An arginine on a helix of the exosome complex component RRP4 from Arabidopsis thaliana lies at the heart of the site considered here, surrounded by the CDR3 loop of a 122-residue nanobody. Every structure and binding outcome below is a prediction, with no measured affinity behind it.

Target: MVMRKLQLPLSQTQKVRFERAIERLQSLSSSANSDASVIVTDSIPVNHDDAFLKGHGTSEVDGELLATVCGVVERVDKLVYVRTLRARYKPEVGDIVVGRVIEVAQKRWRVELNFNQDGVLMLSSMNMPDGIQRRRTSVDELNMRNIFVEHDVVCAEVRNFQHDGSLQLQARSQKYGKLEKGQLLKVDPYLVKRSKHHFHYVESLGIDLIIGCNGFIWVGEHVEVRDPMAIDDQKDEEMISSSSTGKEQSHIPLETRQTICRIGNAIRVLSNLGFTVTLEVIMETVNLSNSKNIDIHDMLGSEFHVVVAENEAERRRTKRKK

Starting nanobody: QVQLVESGGGLVQAGGSLRLSCAASGRTFSEYGMAWFRRAPGKEREFVAAITWSGDSTYYTDSVKGRFTISRDHAKNTVSLQMNSLRPEDTAVYYCAAQPYFLFGYSEYDYWGQGTRVTVSA

Co-folded model of the target and the binder:
Amino acid sequence: MVMRKLQLPLSQTQKVRFERAIERLQSLSSSANSDASVIVTDSIPVNHDDAFLKGHGTSEVDGELLATVCGVVERVDKLVYVRTLRARYKPEVGDIVVGRVIEVAQKRWRVELNFNQDGVLMLSSMNMPDGIQRRRTSVDELNMRNIFVEHDVVCAEVRNFQHDGSLQLQARSQKYGKLEKGQLLKVDPYLVKRSKHHFHYVESLGIDLIIGCNGFIWVGEHVEVRDPMAIDDQKDEEMISSSSTGKEQSHIPLETRQTICRIGNAIRVLSNLGFTVTLEVIMETVNLSNSKNIDIHDMLGSEFHVVVAENEAERRRTKRKK
Amino acid sequence: QVQLVESGGGLVQAGGSLRLSCAASGRTFSEYGMAWFRRAPGKEREFVAAITWSGDSTYYTDSVKGRFTISRDHAKNTVSLQMNSLRPEDTAVYYCAAQPYFLFGYSEYDYWGQGTRVTVSA
């Protein structure tokens, strides 16, 4: 485990506590085989008498295992690999991603995903904002800015890879589309694990959390999925349009805004410490901030980083016995 | 209680530059998302730029991208708008606004300054 950018001023006591927590985490997650960052061509110590599997960022040359990328050496069972500290997103078809619109082009939007190239969302690959399934027309092409504009945050799915290397996105489910009334957090993609569930509703708080496979994470006010059936039966569509479009200004209670910001800061602290970001760990970090009576602003300070590191060390020790 | 005071407005020739400043008093500046809005003669108030309470993200309306830069200084408890390549269309009263716990896509601001006038002559 490597503290990649923790440049916080630590008191002497905080340094001792932090170093102790890091030592405990290292002893829990690694054998005596590796504990250091590597750069390209560094030799990675391995026991040649034992079987091992070459993983990402390693290559065997003349009986030595060498790093082929910069990062941290990790060992899981027989697998030895290098975890890069600033790896770009490595997409897979079906990935749930969160991105920011960077361009409105003819029949398509370009979306930033922290990939080598932009994502492309075609007008034909999404649900229309009114929820009505219909063919795209020339008018829809002219009104694309009514759907998304530059800097909008969107949720989509990776559909395919284009021949030019760009990602083809799709947003044909009600759970995809524009994200509003929340925060976008950007963490390194390796901190996010692909799982069955990337959309989370924290019912007790009224919060949606979308953990994108690309390391972009959305935390926002919960949005109920609209029932399209009510629209199909309505003769007075004007009333439904005015109430359902989101054009009306919706006041968000201060408590809800505070909760979103606290979750966002928990994610930022976990990211700064290089911890895997999951719903469980995020919520535990939020709860820790509350139990320690740490104000939202103070969560980004040195003390809370130390507290989170100490808590993660204890959490992993307890979990290991399973 | 937050009070916001803008400064730096004035008359400038097209193509020129101005730097607007907004001083905040009261609660700590770091708890608020900050934005600049403007109201041109005969028009409604429109969004110009925003900056998150941490300062790590900025957002701009299309007409000012590449020309305007929003920034904040936590030590001085100020937010600034650097306006370059000014056009006559930028003529407006510019307002500083604050939103506790800023959220993207949430446009309601709780505290407003009195405004500072910017006039861009052809």

Residues are numbered sequentially along each chain, not by an antibody scheme. The arginine is target R257. It forms a salt bridge with binder D110, hydrogen-bonds to the backbone of P100, and lies against Y101, L103 and Y106, all in CDR3. Binder F104 pairs its backbone with target K181 and G182 and rests against target V153 and W218. In CDR2, W53 meets target H297.

The first design combines G33A in CDR1 with F102W in CDR3, and it ranks about level with the start. Position 33 has no lasting target contact either way. The phenylalanine only grazes target Q183 and C261, and the tryptophan only Q183. The binder settles differently, but the extra bulk appears to find no use, and neither replacement is kept.

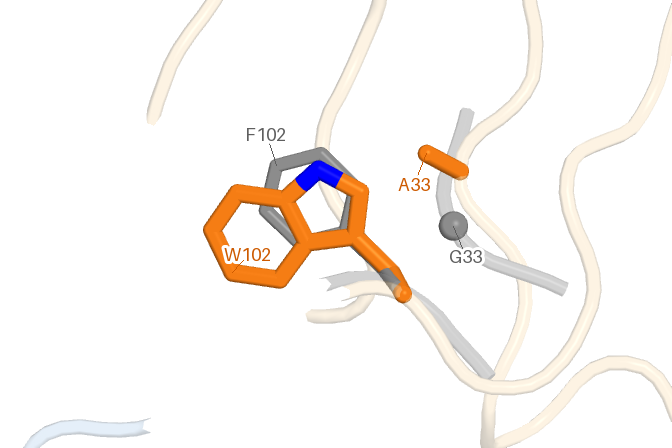
G33A and F102W, with old side chains gray and new ones orange; target residues, blue in close-ups, are too distant to appear here. Only one of the repeated predictions is pictured each time, with dashes for its possible hydrogen bonds; the discussion ignores those that don't recur across predictions.

T52S, in CDR2, leaves predicted binding essentially unchanged and is set aside. Neither side chain engages the target. Elsewhere, CDR1 gains contacts, including a salt bridge from R27 to target D295, while P100 loses its hydrogen bond to target R257. These changes may cancel.

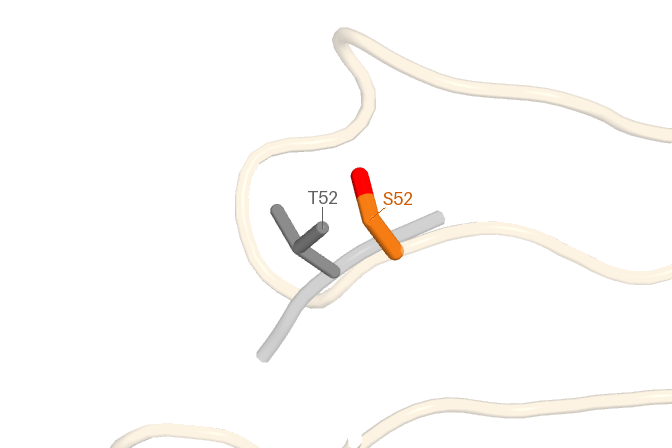
T52S, with no target residue near enough to draw.

W53D, also in CDR2, is predicted to bind worse. The tryptophan lies against target H297, whereas the aspartate variant cannot be placed reliably on the target. A small, charged group probably cannot supply the ring's packing in this setting, so the start remains the best design so far.

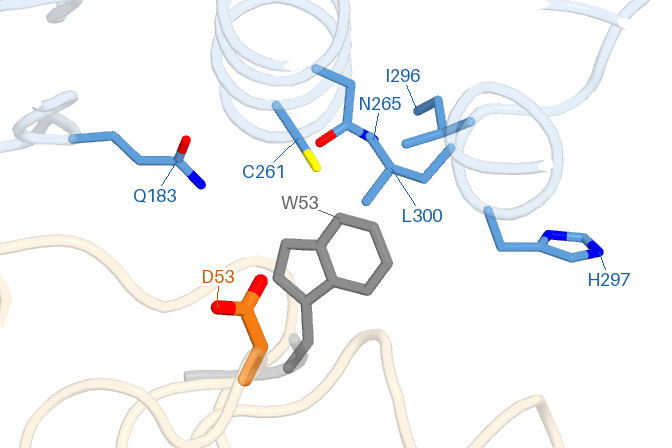
W53D beside target C261, N265, I296 and H297.

The CDR2 replacement S57Y brings a predicted gain. Serine makes no persistent contact, but tyrosine reaches R100 on a strand of the target. An aromatic ring suits the long chain and flat guanidinium group of an arginine, which plausibly explains the benefit. This becomes the best design so far.

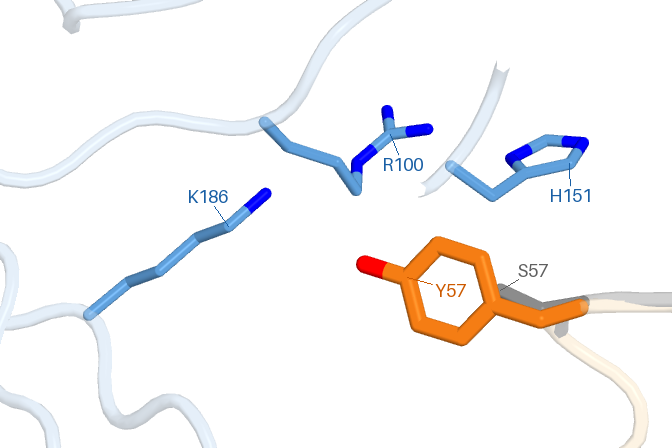
S57Y near target R100, H151 and K186, with the old binder laid onto the new pose.

A design with S30Q in CDR1, Y57A and T58G in CDR2, and G105W and Y106F in CDR3 ranks far lower and is dropped. No dependable bound arrangement emerges. Y57A removes the ring that meets target R100, and Y106F removes the hydroxyl from a residue that hydrogen-bonds to target H251 and the I252 backbone. The other three positions had only glancing contacts, although tryptophan in place of glycine could crowd the loop. No single replacement can be blamed.

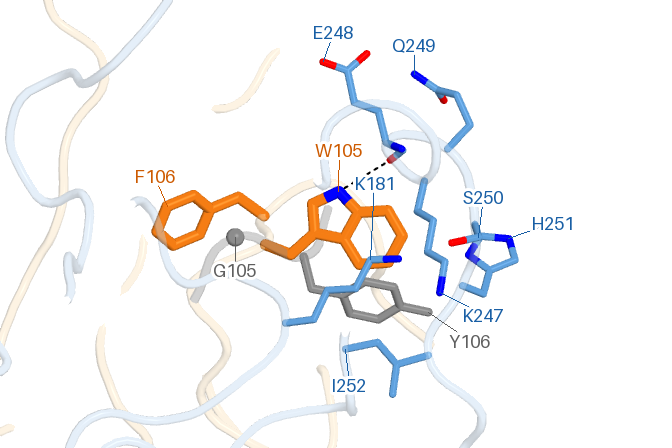
G105W and Y106F near target K181, S250, H251 and I252.

With Y59K in CDR2 and P100I, Y101Q and Y106N in CDR3, predicted binding is weaker. The binder repositions, and residue 59 loses target H151. Residue 100 leaves target L254 and R257 for C261. Q101 hydrogen-bonds to target Q183, N265 and R268 but gives up most of the tyrosine's packing, while N106 holds only target I252. The new polar bonds seem not to repay the loss of three aromatic rings, and the set is discarded.

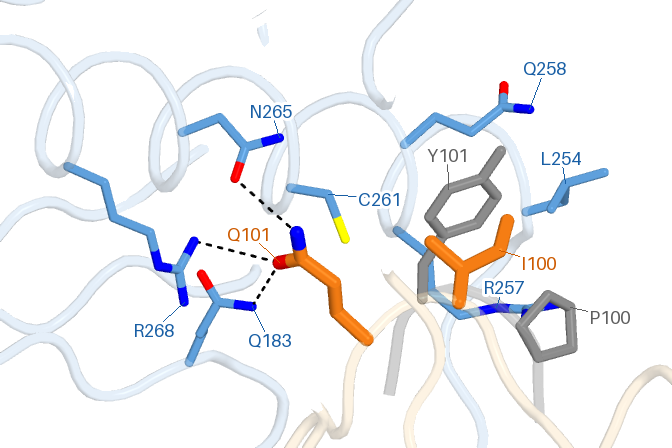
Y101Q and P100I among target Q183, L254, R257, C261, N265 and R268.

Combining E31H in CDR1, T52S and W53D in CDR2, and F102W and Y111S in CDR3 gives a large predicted gain. H31 lies against target H297, where the glutamate had touched C261. Positions 52, 53 and 111 have no stable contact before or after, and W102 merely brushes target Q183, losing a backbone hydrogen bond. Binder Y57 adds a contact with target H151, while Y101 loses its hydrogen bond to target Q258.

These contacts do not account for so large a gain, and no one replacement can take the credit. They do suggest why W53D is now tolerated: in the parent design, the tryptophan has already left target H297. All five replacements are carried forward.

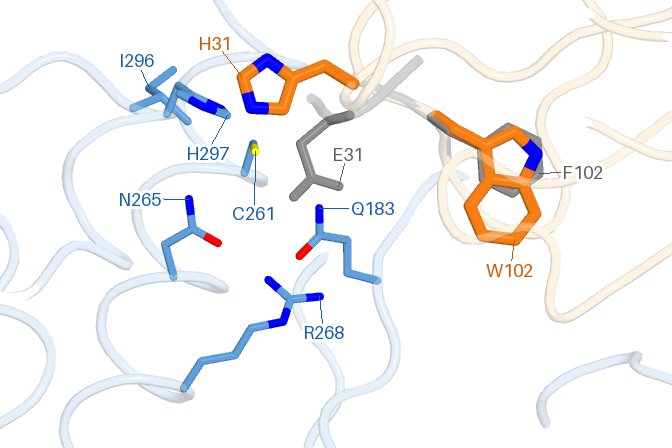
E31H and F102W near target Q183, C261, N265 and H297.

P100Q, in CDR3, is expected to hurt binding. Glutamine preserves both the contact with target L254 and the backbone hydrogen bond to R257, so local contacts offer no explanation. Further off, CDR1 and CDR2 gain contacts while Y106 parts from target K181. A long polar side chain may suit this point in the loop less well, and proline stays.

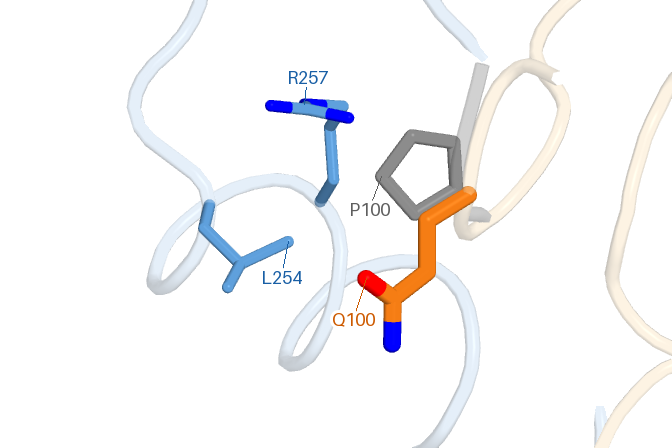
P100Q beside target L254 and R257.

S30R and H31Y in CDR1, together with P100E in CDR3, produce no clear predicted change. R30 only skims target L300. Y31 keeps target H297, adds C261 and hydrogen-bonds to N265. E100 retains the proline's contacts, but Y101 loses target I296 and Y106 loses target K181. Gains in one loop may offset losses in the other, and the design is not adopted.

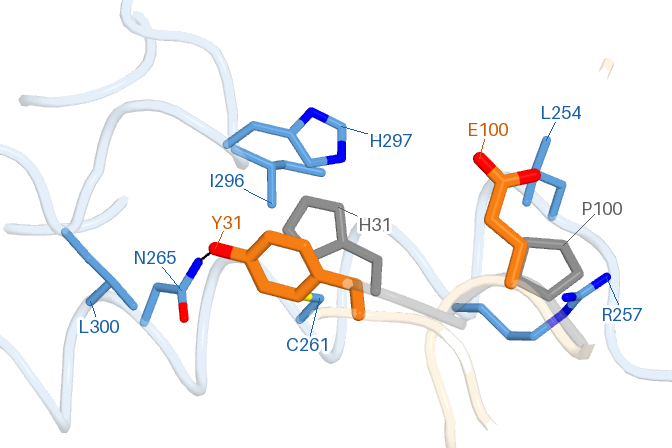
H31Y and P100E with target L254, R257, C261, N265 and H297.

When S30R and H31Y are paired with D56E in CDR2, the design ranks higher. Y31 again spans target C261 and H297 and bonds to N265, where histidine met only H297. R30 makes no lasting contact, and E56 scarcely reaches target K186. The tyrosine, offering both a larger ring and a hydroxyl, is the likeliest contributor, though it is not tested alone. This is now the best design so far.

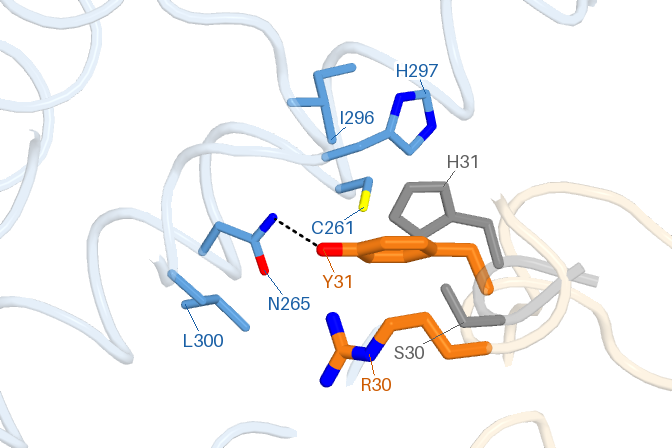
H31Y and S30R near target C261, N265, H297 and L300.

Restoring two earlier residues with R30S and E56D, while adding Y109W in CDR3, leaves the ranking about the same. None of the incoming residues holds on to the target, and only the faint touch on target K186 disappears. This supports the inference that Y31 drove the preceding gain. The best design so far stands.

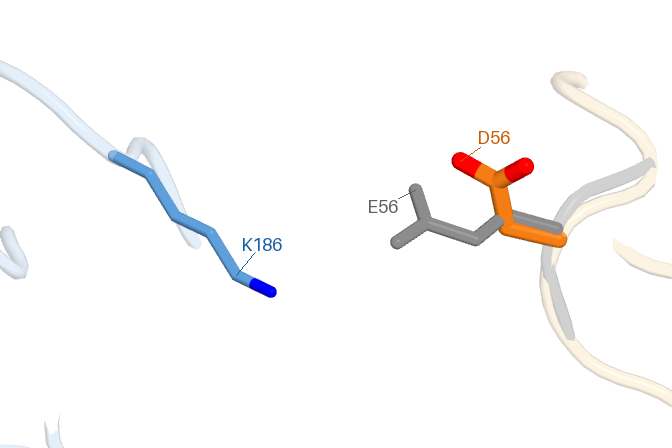
E56D next to target K186.

The CDR3 replacement S111H is predicted to be neutral and is not retained. Neither serine nor histidine settles against the target, nor did the original tyrosine, so the position seems to lie outside the interface.

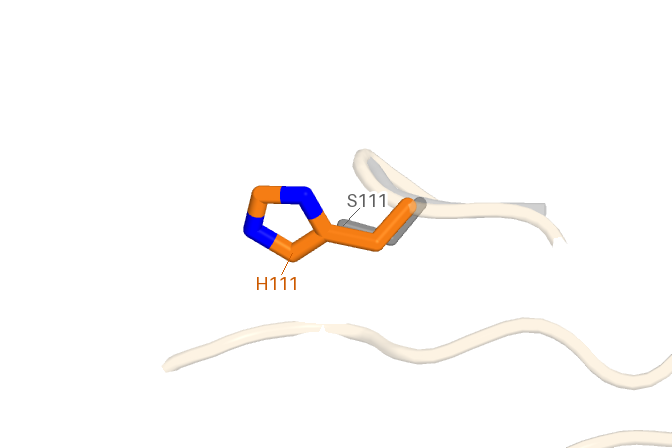
S111H, with no target residue within drawing range.

E56D in CDR2, with P100E and S107D in CDR3, gives a slight predicted loss and is left behind. D56 and D107 have no regular target partner, E100 keeps target L254 and R257, and binder E108 gains a hydrogen bond to target S250. The contacts do not explain the decline. One possibility is that extra negative charge disturbs a loop already carrying E108 and D110.

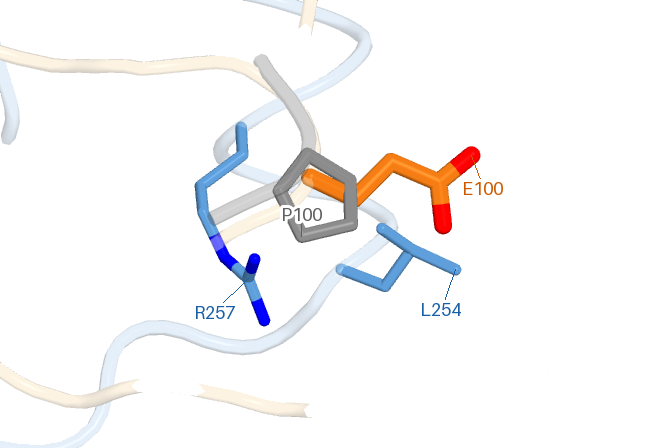
P100E beside target L254 and R257.

With P100A in CDR3, predicted binding holds about steady. Alanine keeps the backbone hydrogen bond to target R257 but no longer reaches L254. Binder Y31 and E108 gain hydrogen bonds, and Y106 loses target K181. The proline ring thus appears dispensable, but with nothing gained it is kept.

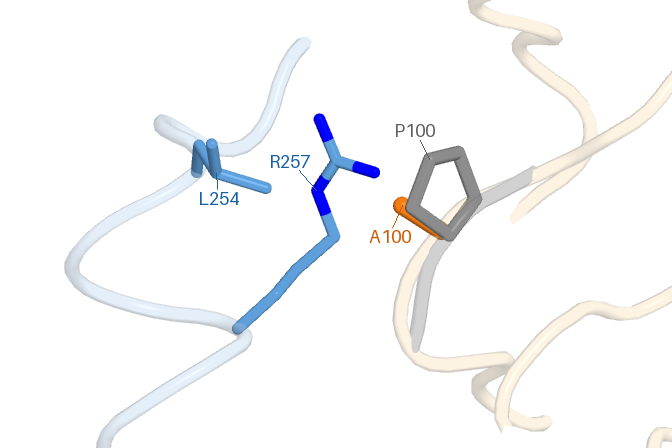
P100A beside target L254 and R257.

The best design overall is the one reached with S30R, H31Y and D56E. Relative to the start, it carries S30R, E31Y, T52S, W53D, D56E, S57Y, F102W and Y111S. It is predicted to bind far better, and its interface is modelled with confidence.

Final nanobody: QVQLVESGGGLVQAGGSLRLSCAASGRTFRYYGMAWFRRAPGKEREFVAAISDSGEYTYYTDSVKGRFTISRDHAKNTVSLQMNSLRPEDTAVYYCAAQPYWLFGYSEYDSWGQGTRVTVSA

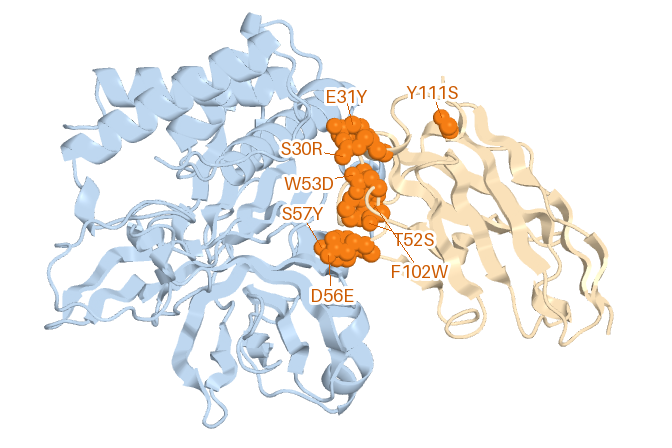
The whole final complex, with the target pale blue, the binder pale orange and side chains that differ from the start as orange spheres.

For this target, the predictions favor a CDR3 that surrounds target R257, with an acid at binder position 110, leucine at 103 and tyrosines at 101 and 106. F104 adds hydrophobic packing and backbone pairing. L103, F104 and D110 are never varied, so their importance is inferred from contacts alone. Around this core, tyrosines are favored at binder position 31 against target C261, N265 and H297, at 57 against target R100 and H151, and probably at 59 against target H151.

Binder position 100 bonds through its backbone and fares best with compact proline or alanine, while 30, 52, 109 and 111 appear tolerant. The predictions argue against long polar side chains at 100, against stripping several interface tyrosines at once, and against removing a ring such as W53 while it still lies on the target.